The target was a 4'-phosphopantetheinyl transferase superfamily protein from Duganella.

Target sequence: MNNLCVVLCVALPDEYHPAALERRLRRRLDRPTLDRIDRLRQPVDRLRSMLGRLLLRHGLRLRGLDDDAGVTIGHYGKPRLVDGTAEFNLSHAGRWVVCAISQTAVGVDVEQMRPFDLVLAWRFFHRRECAALAVQPAAAQHDYFFRLWTAKEAYMKALGLGFQRDMASFSVAPRADLHVALDDPQVSSQPYMLSHLELDPGYRLALCRQGQPVQVLPVTLDHLLSLTIIH

Starting minibinder, 85 residues: MITEEELKEKIEELKEKYEEAKEYYYSKDELFNKMKKVAKVIDELEEFVEENGKSEEYYEKTLDELFEIFFEFYKILWERSDYYE

Folding the sequences together gives this model.
């Protein structure tokens, strides 16, 4: 169990009462977490952030770890457990929220695919990635962009160095079997493995971990609402 | 038809939205929405360049300016830890 990288995921339902749901989620979160979340202007952003922290609580309980020890912010902004008992990373987009938990550094990124002008990709990505994107059929370019984006973000989040790492300084190459090849010239012996995970046809989800077997665990909203209330 | 002055005003409006963002937290979804707004102005830039015979250098300089505006939004997310959540 502790050698697994577990990816928990939950979706907002098609219909819900935002204010009522927010009130129920808030009762299960500590004040420092709520103070950060309350800075978000949009109610849906607050809900998804709250769900992410509840996924973390649930995942820690499943591992037999303290789900109430607290979260602190590392030097470059990556949230970490105060008690250091596991590594985790969060991501949300659209209606989906995901939390990866592992014994070693982990990164996860989920994105809802959306049409937009891809010209900006030339400024973010490694030249090899831009070349690979340019040769994709027009119908596949948005899919390929989000596979690149999520994989690169997951790797950067696993590294935990914030914006200190240039996204164009390494390259990834998505493969047909959900594996993602990773070439980082600054690393002589690469410990990280990248892959995409299936979640929802309109989304792309990437995970970066250090070789652990992966288990995807869907979680219901009702289950998260059963977690112990914090006063 | 958009004039050069109107195009510059749209770029300035995007810069003002960036300054607003310094006061507010926003999500990754808002980042992609900002990318769409920048893309709309890029479309207008392309039309303006074509209709007025502007140089490739003019196009690239203005595109670089628009990309810098977008990049500052992206940088704010990383500085505020919101990107990890």
């Amino acid at each position: 169990m502790n050698n697994l990288c577990v990816v928990l995921c939950v979706a907002l339902p098609d219909e819900y009462h935002p204010a009522a749901l927010e009130r129920r989620l808030r009762r299960r979160l500590d004040r420092p977490t709520l103070d950060r979340i309350d800075r978000l202007r949009q109610p849906v952003d607050r809900l998804r952030s709250m769900l992410g922290r509840l996924l973390l609580r649930h995942g820690l309980r499943l591992r037999g770890l303290d789900d109430d020890a607290g979260v602190t912010i590392g030097h470059y902004g990556k949230p970490r457990l105060v008690d250091g008992t596991a590594e985790f990373n969060l991501s949300h987009a659209g209606r989906w929220v995901v939390c990866a938990i592992s014994q070693t550094a982990v990164g996860v990124d989920v994105e809802q695919m959306r049409p937009f002008d891809l010209v900006l990709a030339w400024r973010f990505f490694h030249r090899r990635e831009c070349a690979a994107l340019a040769v994709q059929p027009a119908a596949a370019q948005h899919d390929y962009f989000f596979r690149l984006w999520t994989a690169k973000e997951a790797y950067m989040k696993a590294l935990g160095l914030g914006f200190q790492r240039d996204m164009a300084s390494f390259s990834v190459a998505p493969r047909a079997d959900l594996h993602v090849a990773l070439d980082d010239p600054q690393v002589s012996s690469q410990p990280y493995m990248l892959s995409h995970l299936e979640l929802d046809p309109g989304y792309r989800l990437a995970l970066c971990r250090q070789g652990q077997p992966v288990q995807v665990l869907p979680v219901t909203l009702d289950h998260l609402l059963s977690l112990t209330i914090i006063h | 038809m958009i004039t050069e002055e109107e195009l510059k005003e749209k770029i300035e409006e995007l810069k003002e939205k960036y300054e607003e963002a310094k006061e507010y937290y926003y999500s990754k979804d808002e980042l992609f929405n900002k990318m769409k707004k920048v893309a709309k102005v890029i479309d207008e830039l392309e039309e303006f360049v074509e209709e007025n015979g502007k140089s490739e250098e003019y196009y690239e300089k203005t595109l670089d300016e628009l990309f810098e505006i977008f990049f500052e939004f992206y940088k704010i997310l990383w500085e505020r830890s919101d990107y990890y959540e």

The site combined a hydrophobic surface (target F116, L120, F124, W149 and F163), acidic residues (D109, E111, D117 and E153) and several arginines (R36, R39, R114 and R123). All structures here, and every gain, loss or tie, were computed rather than measured. Each candidate was built from and compared with the reference, the best design so far.

## Candidate 1

F70H/D82N/Y84H changed binder F70, which lay against target L120 and F124; D82, which grazed target R36; and Y84, which rested on target G77, K78, P79 and K157. The candidate was a poorer predicted binder. It could not be placed reliably, leaving its contacts unknown, although histidine plausibly offered too little hydrophobic surface.

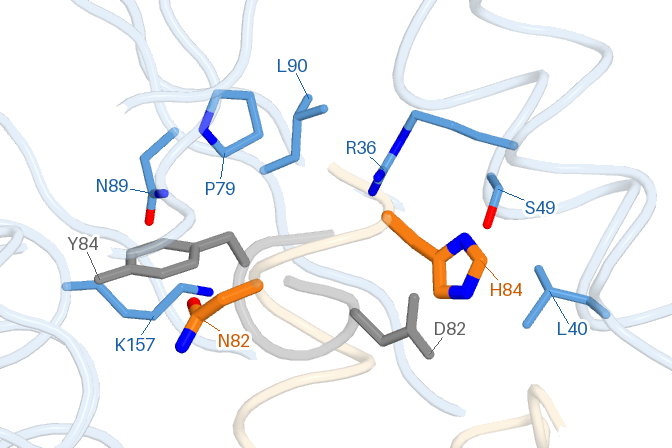
Y84H/D82N overlaid on the reference pose near target R36, P79 and K157, with old side chains gray, new ones orange and target residues blue. Only one of the repeated predictions is pictured each time, with dashes for its possible hydrogen bonds; the text follows the consensus of the predictions, so the two can differ.

## Candidate 2

S27D/F32H replaced a loop serine hydrogen-bonded to target D45 and a helix 2 ring touching target F116 and W149. The modelled interface deteriorated sharply, and no dependable pose emerged. Repulsion from D45, a more polar ring among aromatics, or both may have been responsible.

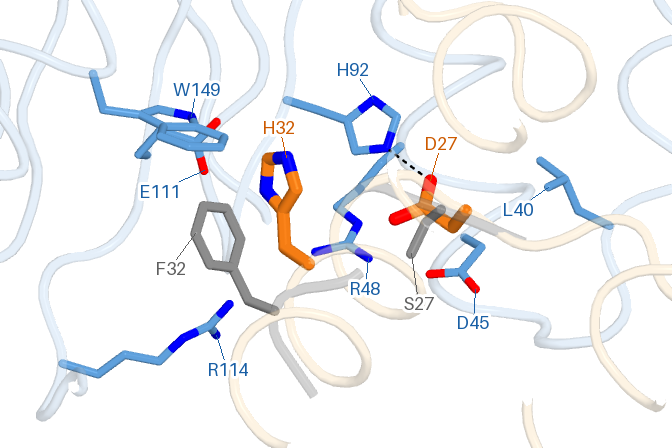
S27D/F32H beside target D45, R114 and W149.

## Candidate 3

Y25D/Y84P removed two loop tyrosines: Y25 touched target L40 and hydrogen-bonded to R39, while Y84 covered target G77–P79 and K157. The pair was predicted to impair binding severely. With the binder's placement uncertain, lost aromatic packing was only a plausible explanation.

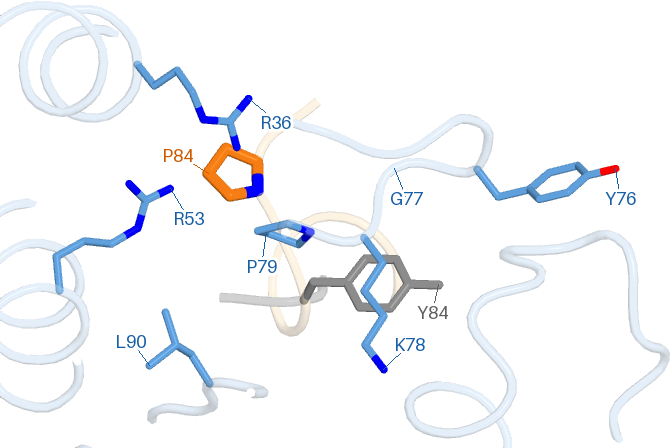
Y84P superimposed on the reference pose near target G77, K78 and P79.

## Candidate 4

F32W/N33D/E46R altered helix 2, where F32 met target F116 and W149, N33 brushed target R114, and E46 sat near the similarly charged target D117. The modelled interface improved, and this became the reference.

The larger W32 also reached target R114, F145 and F146 and hydrogen-bonded to E111. Binder D33 and R46 formed salt bridges with target R114 and D117, respectively. Fuller packing and complementary charges probably contributed, but no substitution was tested alone.

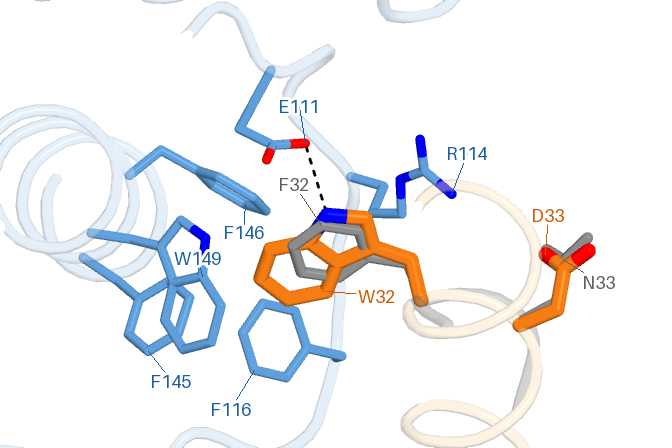
F32W/N33D among target E111, R114, F116, F146 and W149.

## Candidate 5

D29E/D43E/R80K preserved each charge. Binder D29 had paired with target R48 and R114 while close to the acidic D45, binder D43 neighboured target D117, and R80 had no persistent partner. The set was predicted to stabilize the complex and was carried forward.

E29 lay against target R48 and hydrogen-bonded to the G94 backbone, perhaps through its longer reach. E43 stayed near target D117 and K80 remained unengaged. Elsewhere, binder A39 gained contact with target F116.

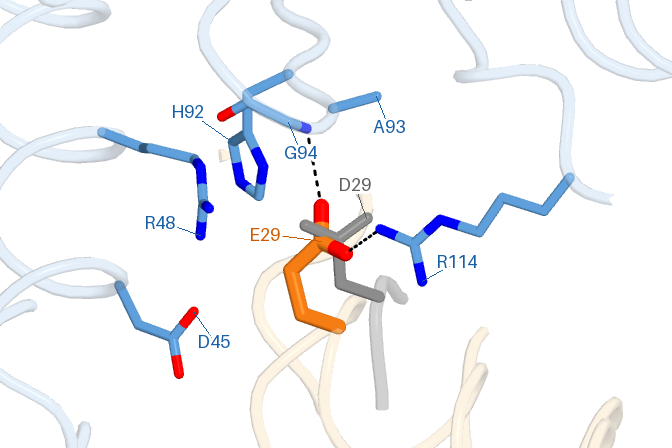
D29E near target D45, R48 and G94.

## Candidate 6

K28E/D64P changed binder K28, which paired with target E111 and hydrogen-bonded to the H92 and V110 backbone, and binder D64, which paired with target R123. The result was a far poorer predicted binder, without a trustworthy pose. Glutamate probably clashed with the acidic surroundings, and proline may have distorted helix 3.

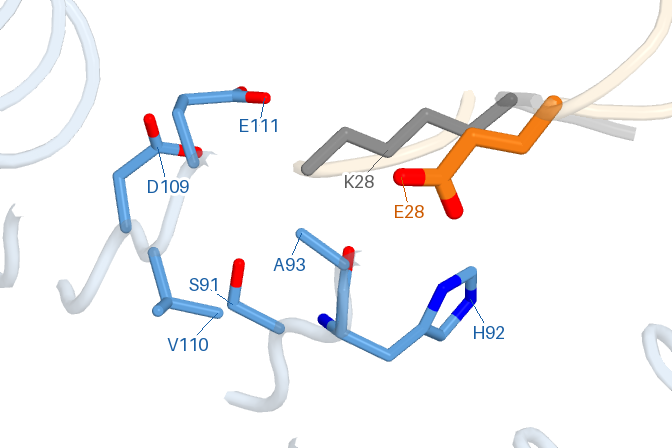
K28E laid onto the reference pose beside target H92, D109, V110 and E111.

## Candidate 7

F70W/Y74W enlarged two helix 3 rings. F70 touched target L120 and F124; Y74 touched target F124, W149 and F163 and hydrogen-bonded to E153. These substitutions were expected to hurt considerably.

W70 retained its partners, but W74 lost target W149 and E153. This suggested that tyrosine's hydroxyl and shape suited the boundary between aromatic and acidic residues, though W70 may also have contributed.

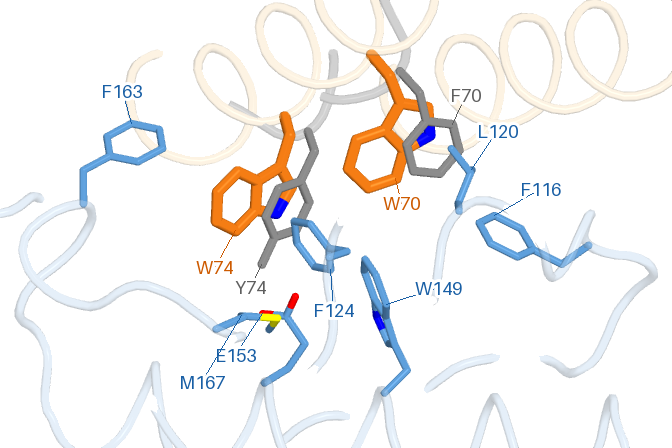
Y74W/F70W with target L120, F124, W149 and E153.

## Candidate 8

A39K/E43W/F71T replaced binder A39, against target F116; E43, near target D117; and F71, against target F124 and F163. The combination was predicted to destabilize the complex strongly.

K39 touched target F116 and D117, W43 found no lasting partner, and T71 kept only F163. Crowding at position 39 or threonine's low helix propensity could have mattered.

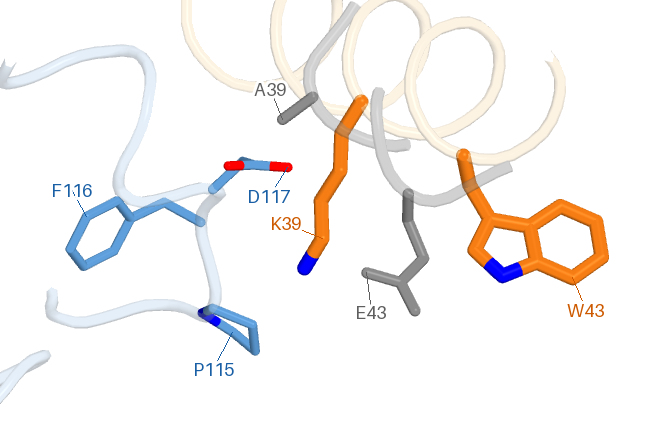
A39K/E43W near target P115, F116 and D117.

## Candidate 9

K28M/F70W/F71A exchanged the lysine paired with target E111 and the rings covering target L120, F124 and F163. The modelled interface deteriorated markedly.

M28 only grazed target E111, W70 traded L120 for W149, and A71 lost steady contact. Methionine could not reproduce lysine's salt bridge or hydrogen bonds to the target backbone, a likely part of the cost.

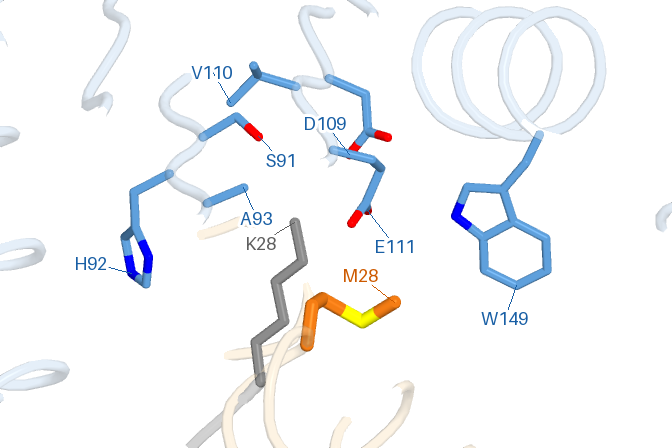
K28M beside target H92, V110 and E111.

## Candidate 10

F67D/Y84F altered helix 3 residue F67, lying across target L120, R123 and F124, and tail residue Y84, on target G77–P79 and K157. The pair was predicted to impair binding.

D67 formed a salt bridge with target R123 but left L120 and F124, whereas F84 kept the tyrosine's partners. The new charge pair apparently did not repay the lost hydrophobic contact.

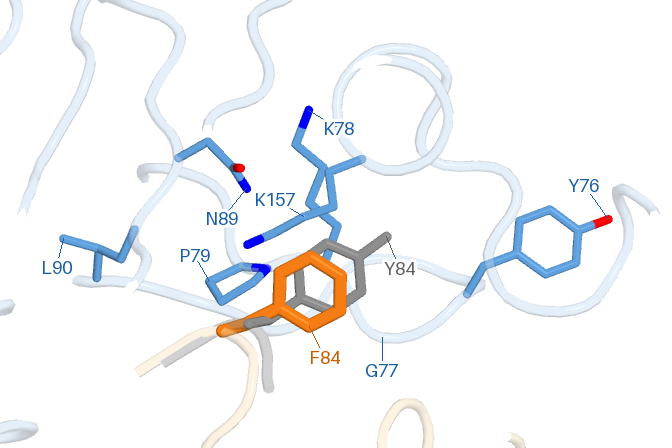
Y84F against target G77, K78, P79 and K157.

## Candidate 11

In helix 3, D64E/E79K lengthened the acid paired with target R123 and reversed the charge of a residue skimming target F163. This was a much poorer predicted binder.

Neither new side chain held a target contact. The R123 salt bridge may have depended on aspartate's shorter geometry, although the charge reversal could not be excluded as a cause.

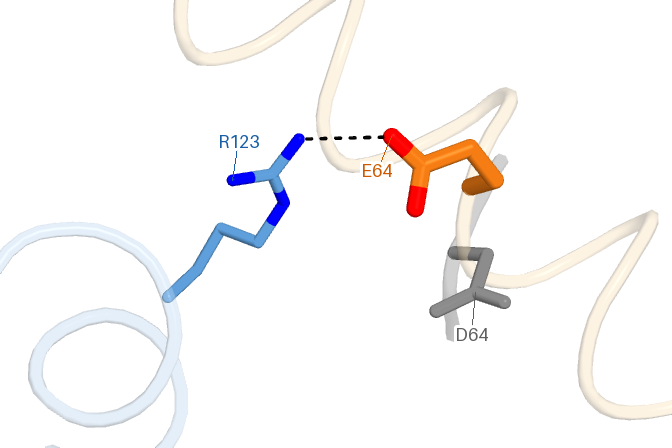
D64E near target R123.

## Candidate 12

R46L/E85I put hydrophobic residues where binder R46 had paired with target D117, and terminal E85 with target R36 and R39. The change was expected to hurt.

L46 disengaged, and I85 merely leaned on target R36. Losing the salt bridges at these charged patches was the likely reason.

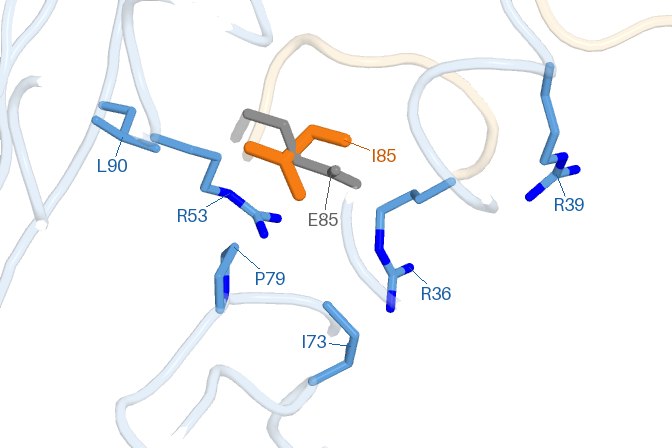
E85I beside target R36 and R39.

## Candidate 13

W32L/F67Y/F71K changed three binder aromatics: W32 on target F116, F146 and W149; F67 on target L120, R123 and F124; and F71 on target F124 and F163. Predicted binding was essentially unchanged, and the reference stayed.

Y67 hydrogen-bonded to the target R123 backbone and still touched F124, while L32 and K71 made only glancing contact. The new bond may have compensated, but the contacts did not readily explain why so much lost packing was tolerated.

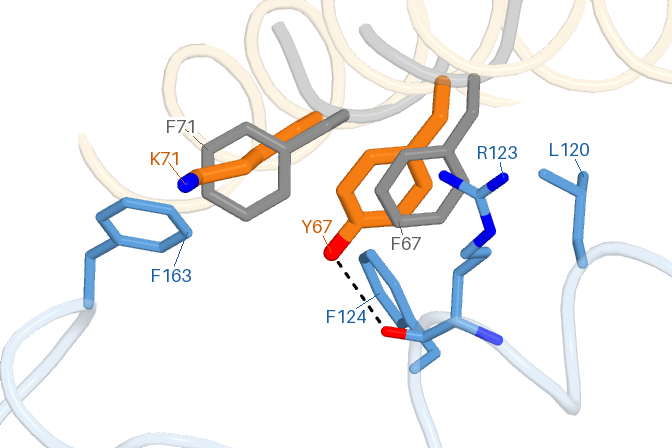
F67Y/F71K with target L120, R123, F124 and F163.

## Candidate 14

E43M/L66F/K75A replaced binder E43, near target D117; L66, with no regular target partner; and K75, against target F163. The set was predicted to impair binding greatly.

M43 touched target D117, A75 still met F163, and F66 stayed off the interface. These local contacts left the decline unexplained, though binder Y25 and Y26 lost interactions with target R39 and R41.

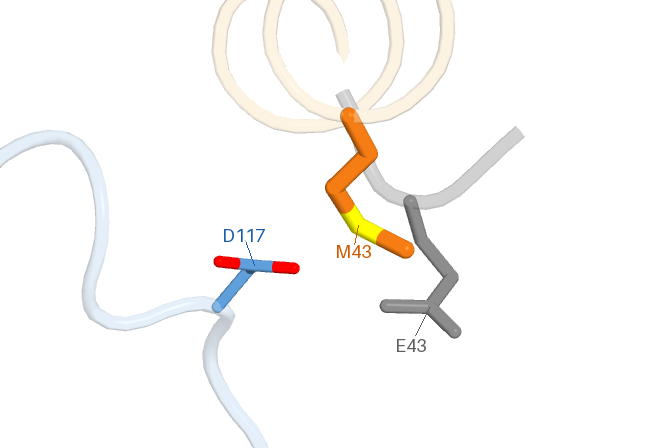
E43M next to target D117.

## Candidate 15

L66M/D82W/Y84Q changed the noncontacting L66 and two tail residues. D82 touched target L40 and hydrogen-bonded to H92, and Y84 covered target G77–P79 and K157. A large destabilization of the complex was predicted.

W82 met target K157 instead, Q84 only skimmed the surface, and M66 remained unengaged. The tail had probably lost its seating.

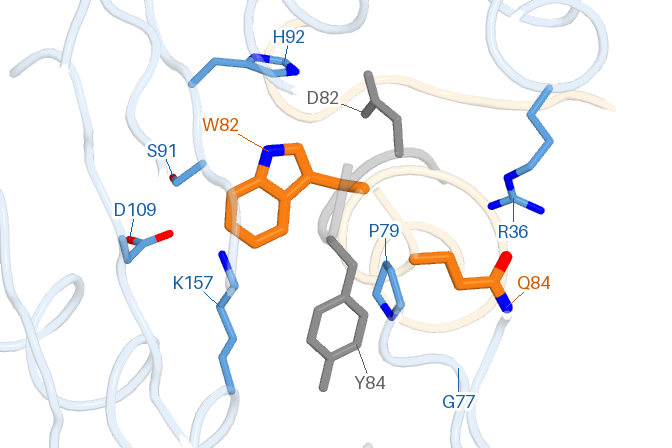
Y84Q/D82W near target G77, P79, H92 and K157.

## Candidate 16

K40N/F71M replaced a helix 2 lysine without a stable target contact and the helix 3 ring on target F124 and F163. The candidate was a better predicted binder and became the reference.

M71 kept both partners and N40 gained none, while binder K36 no longer sat near the positive target R114. Flexible methionine may have fitted the rings more comfortably, but its effect was not separated from K40N.

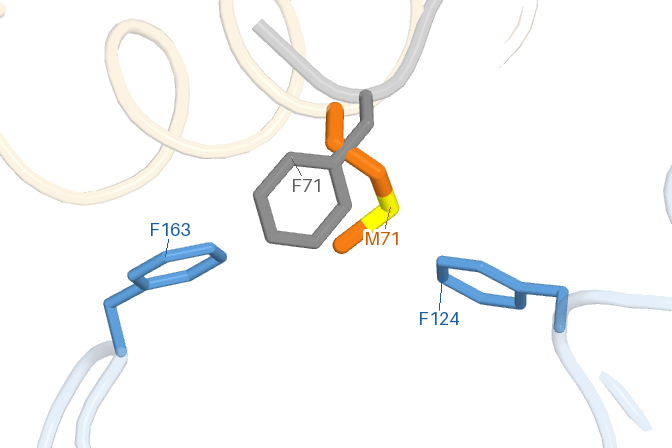
F71M with target F124 and F163.

## Candidate 17

Y25D/K36N/L77K altered binder Y25, on target R39 and L40; K36, touching target F116 and hydrogen-bonded to the P115 backbone; and L77, with no consistent target contact. The modelled interface deteriorated substantially.

D25 formed a salt bridge with target R39 but lost L40. N36 preserved the lysine's contacts, and K77 made none. Losing the tyrosine ring, or disturbing helix 3 with a new charge, may have outweighed the bridge.

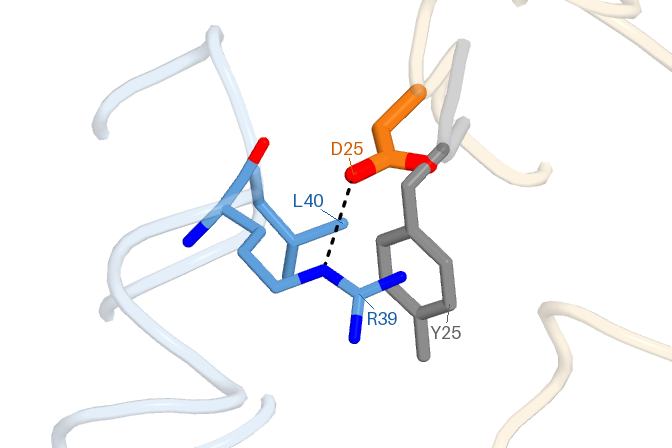
Y25D beside target R39 and L40.

## What the predictions favored

Candidate 16 was the best design and a far better predicted binder than the start, carrying D29E/F32W/N33D/K40N/D43E/E46R/F71M/R80K.

Final sequence: MITEEELKEKIEELKEKYEEAKEYYYSKEELWDKMKKVANVIEELREFVEENGKSEEYYEKTLDELFEIFMEFYKILWEKSDYYE

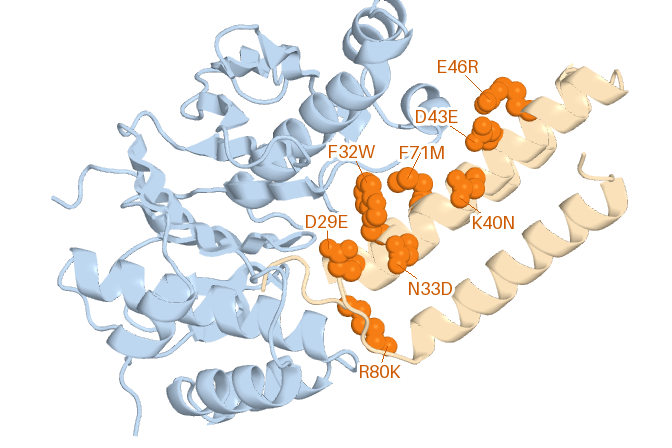
The final complex, with the target pale blue, the binder pale orange and side chains differing from the start as orange spheres.

Because substitutions came in groups, preferences at single positions remained inferences. The predictions favored a hydrophobic helix 3 face: binder F67, F70, M71, Y74 and W78 across target L120, F124, W149 and F163, with the Y74 hydroxyl reaching target E153. Binder W32 met the aromatic cluster around target F116, while the loop tyrosines Y25 and Y84 covered target R39–L40 and G77–P79. Positions 32 and 71 showed some latitude, at least alongside F67Y.

Around this face, the predictions favored matched charges: positive binder residues at 28 and 46 for target E111 and D117, aspartates at 33 and 64 for target R114 and R123, and glutamate at 85 for target R36 and R39. They disfavored combinations that removed the charges at 28, 46 or 85, replaced D64 or Y84, introduced tryptophan at 70 or 74, or traded the rings at 25 or 67 for aspartate, even when a new salt bridge formed.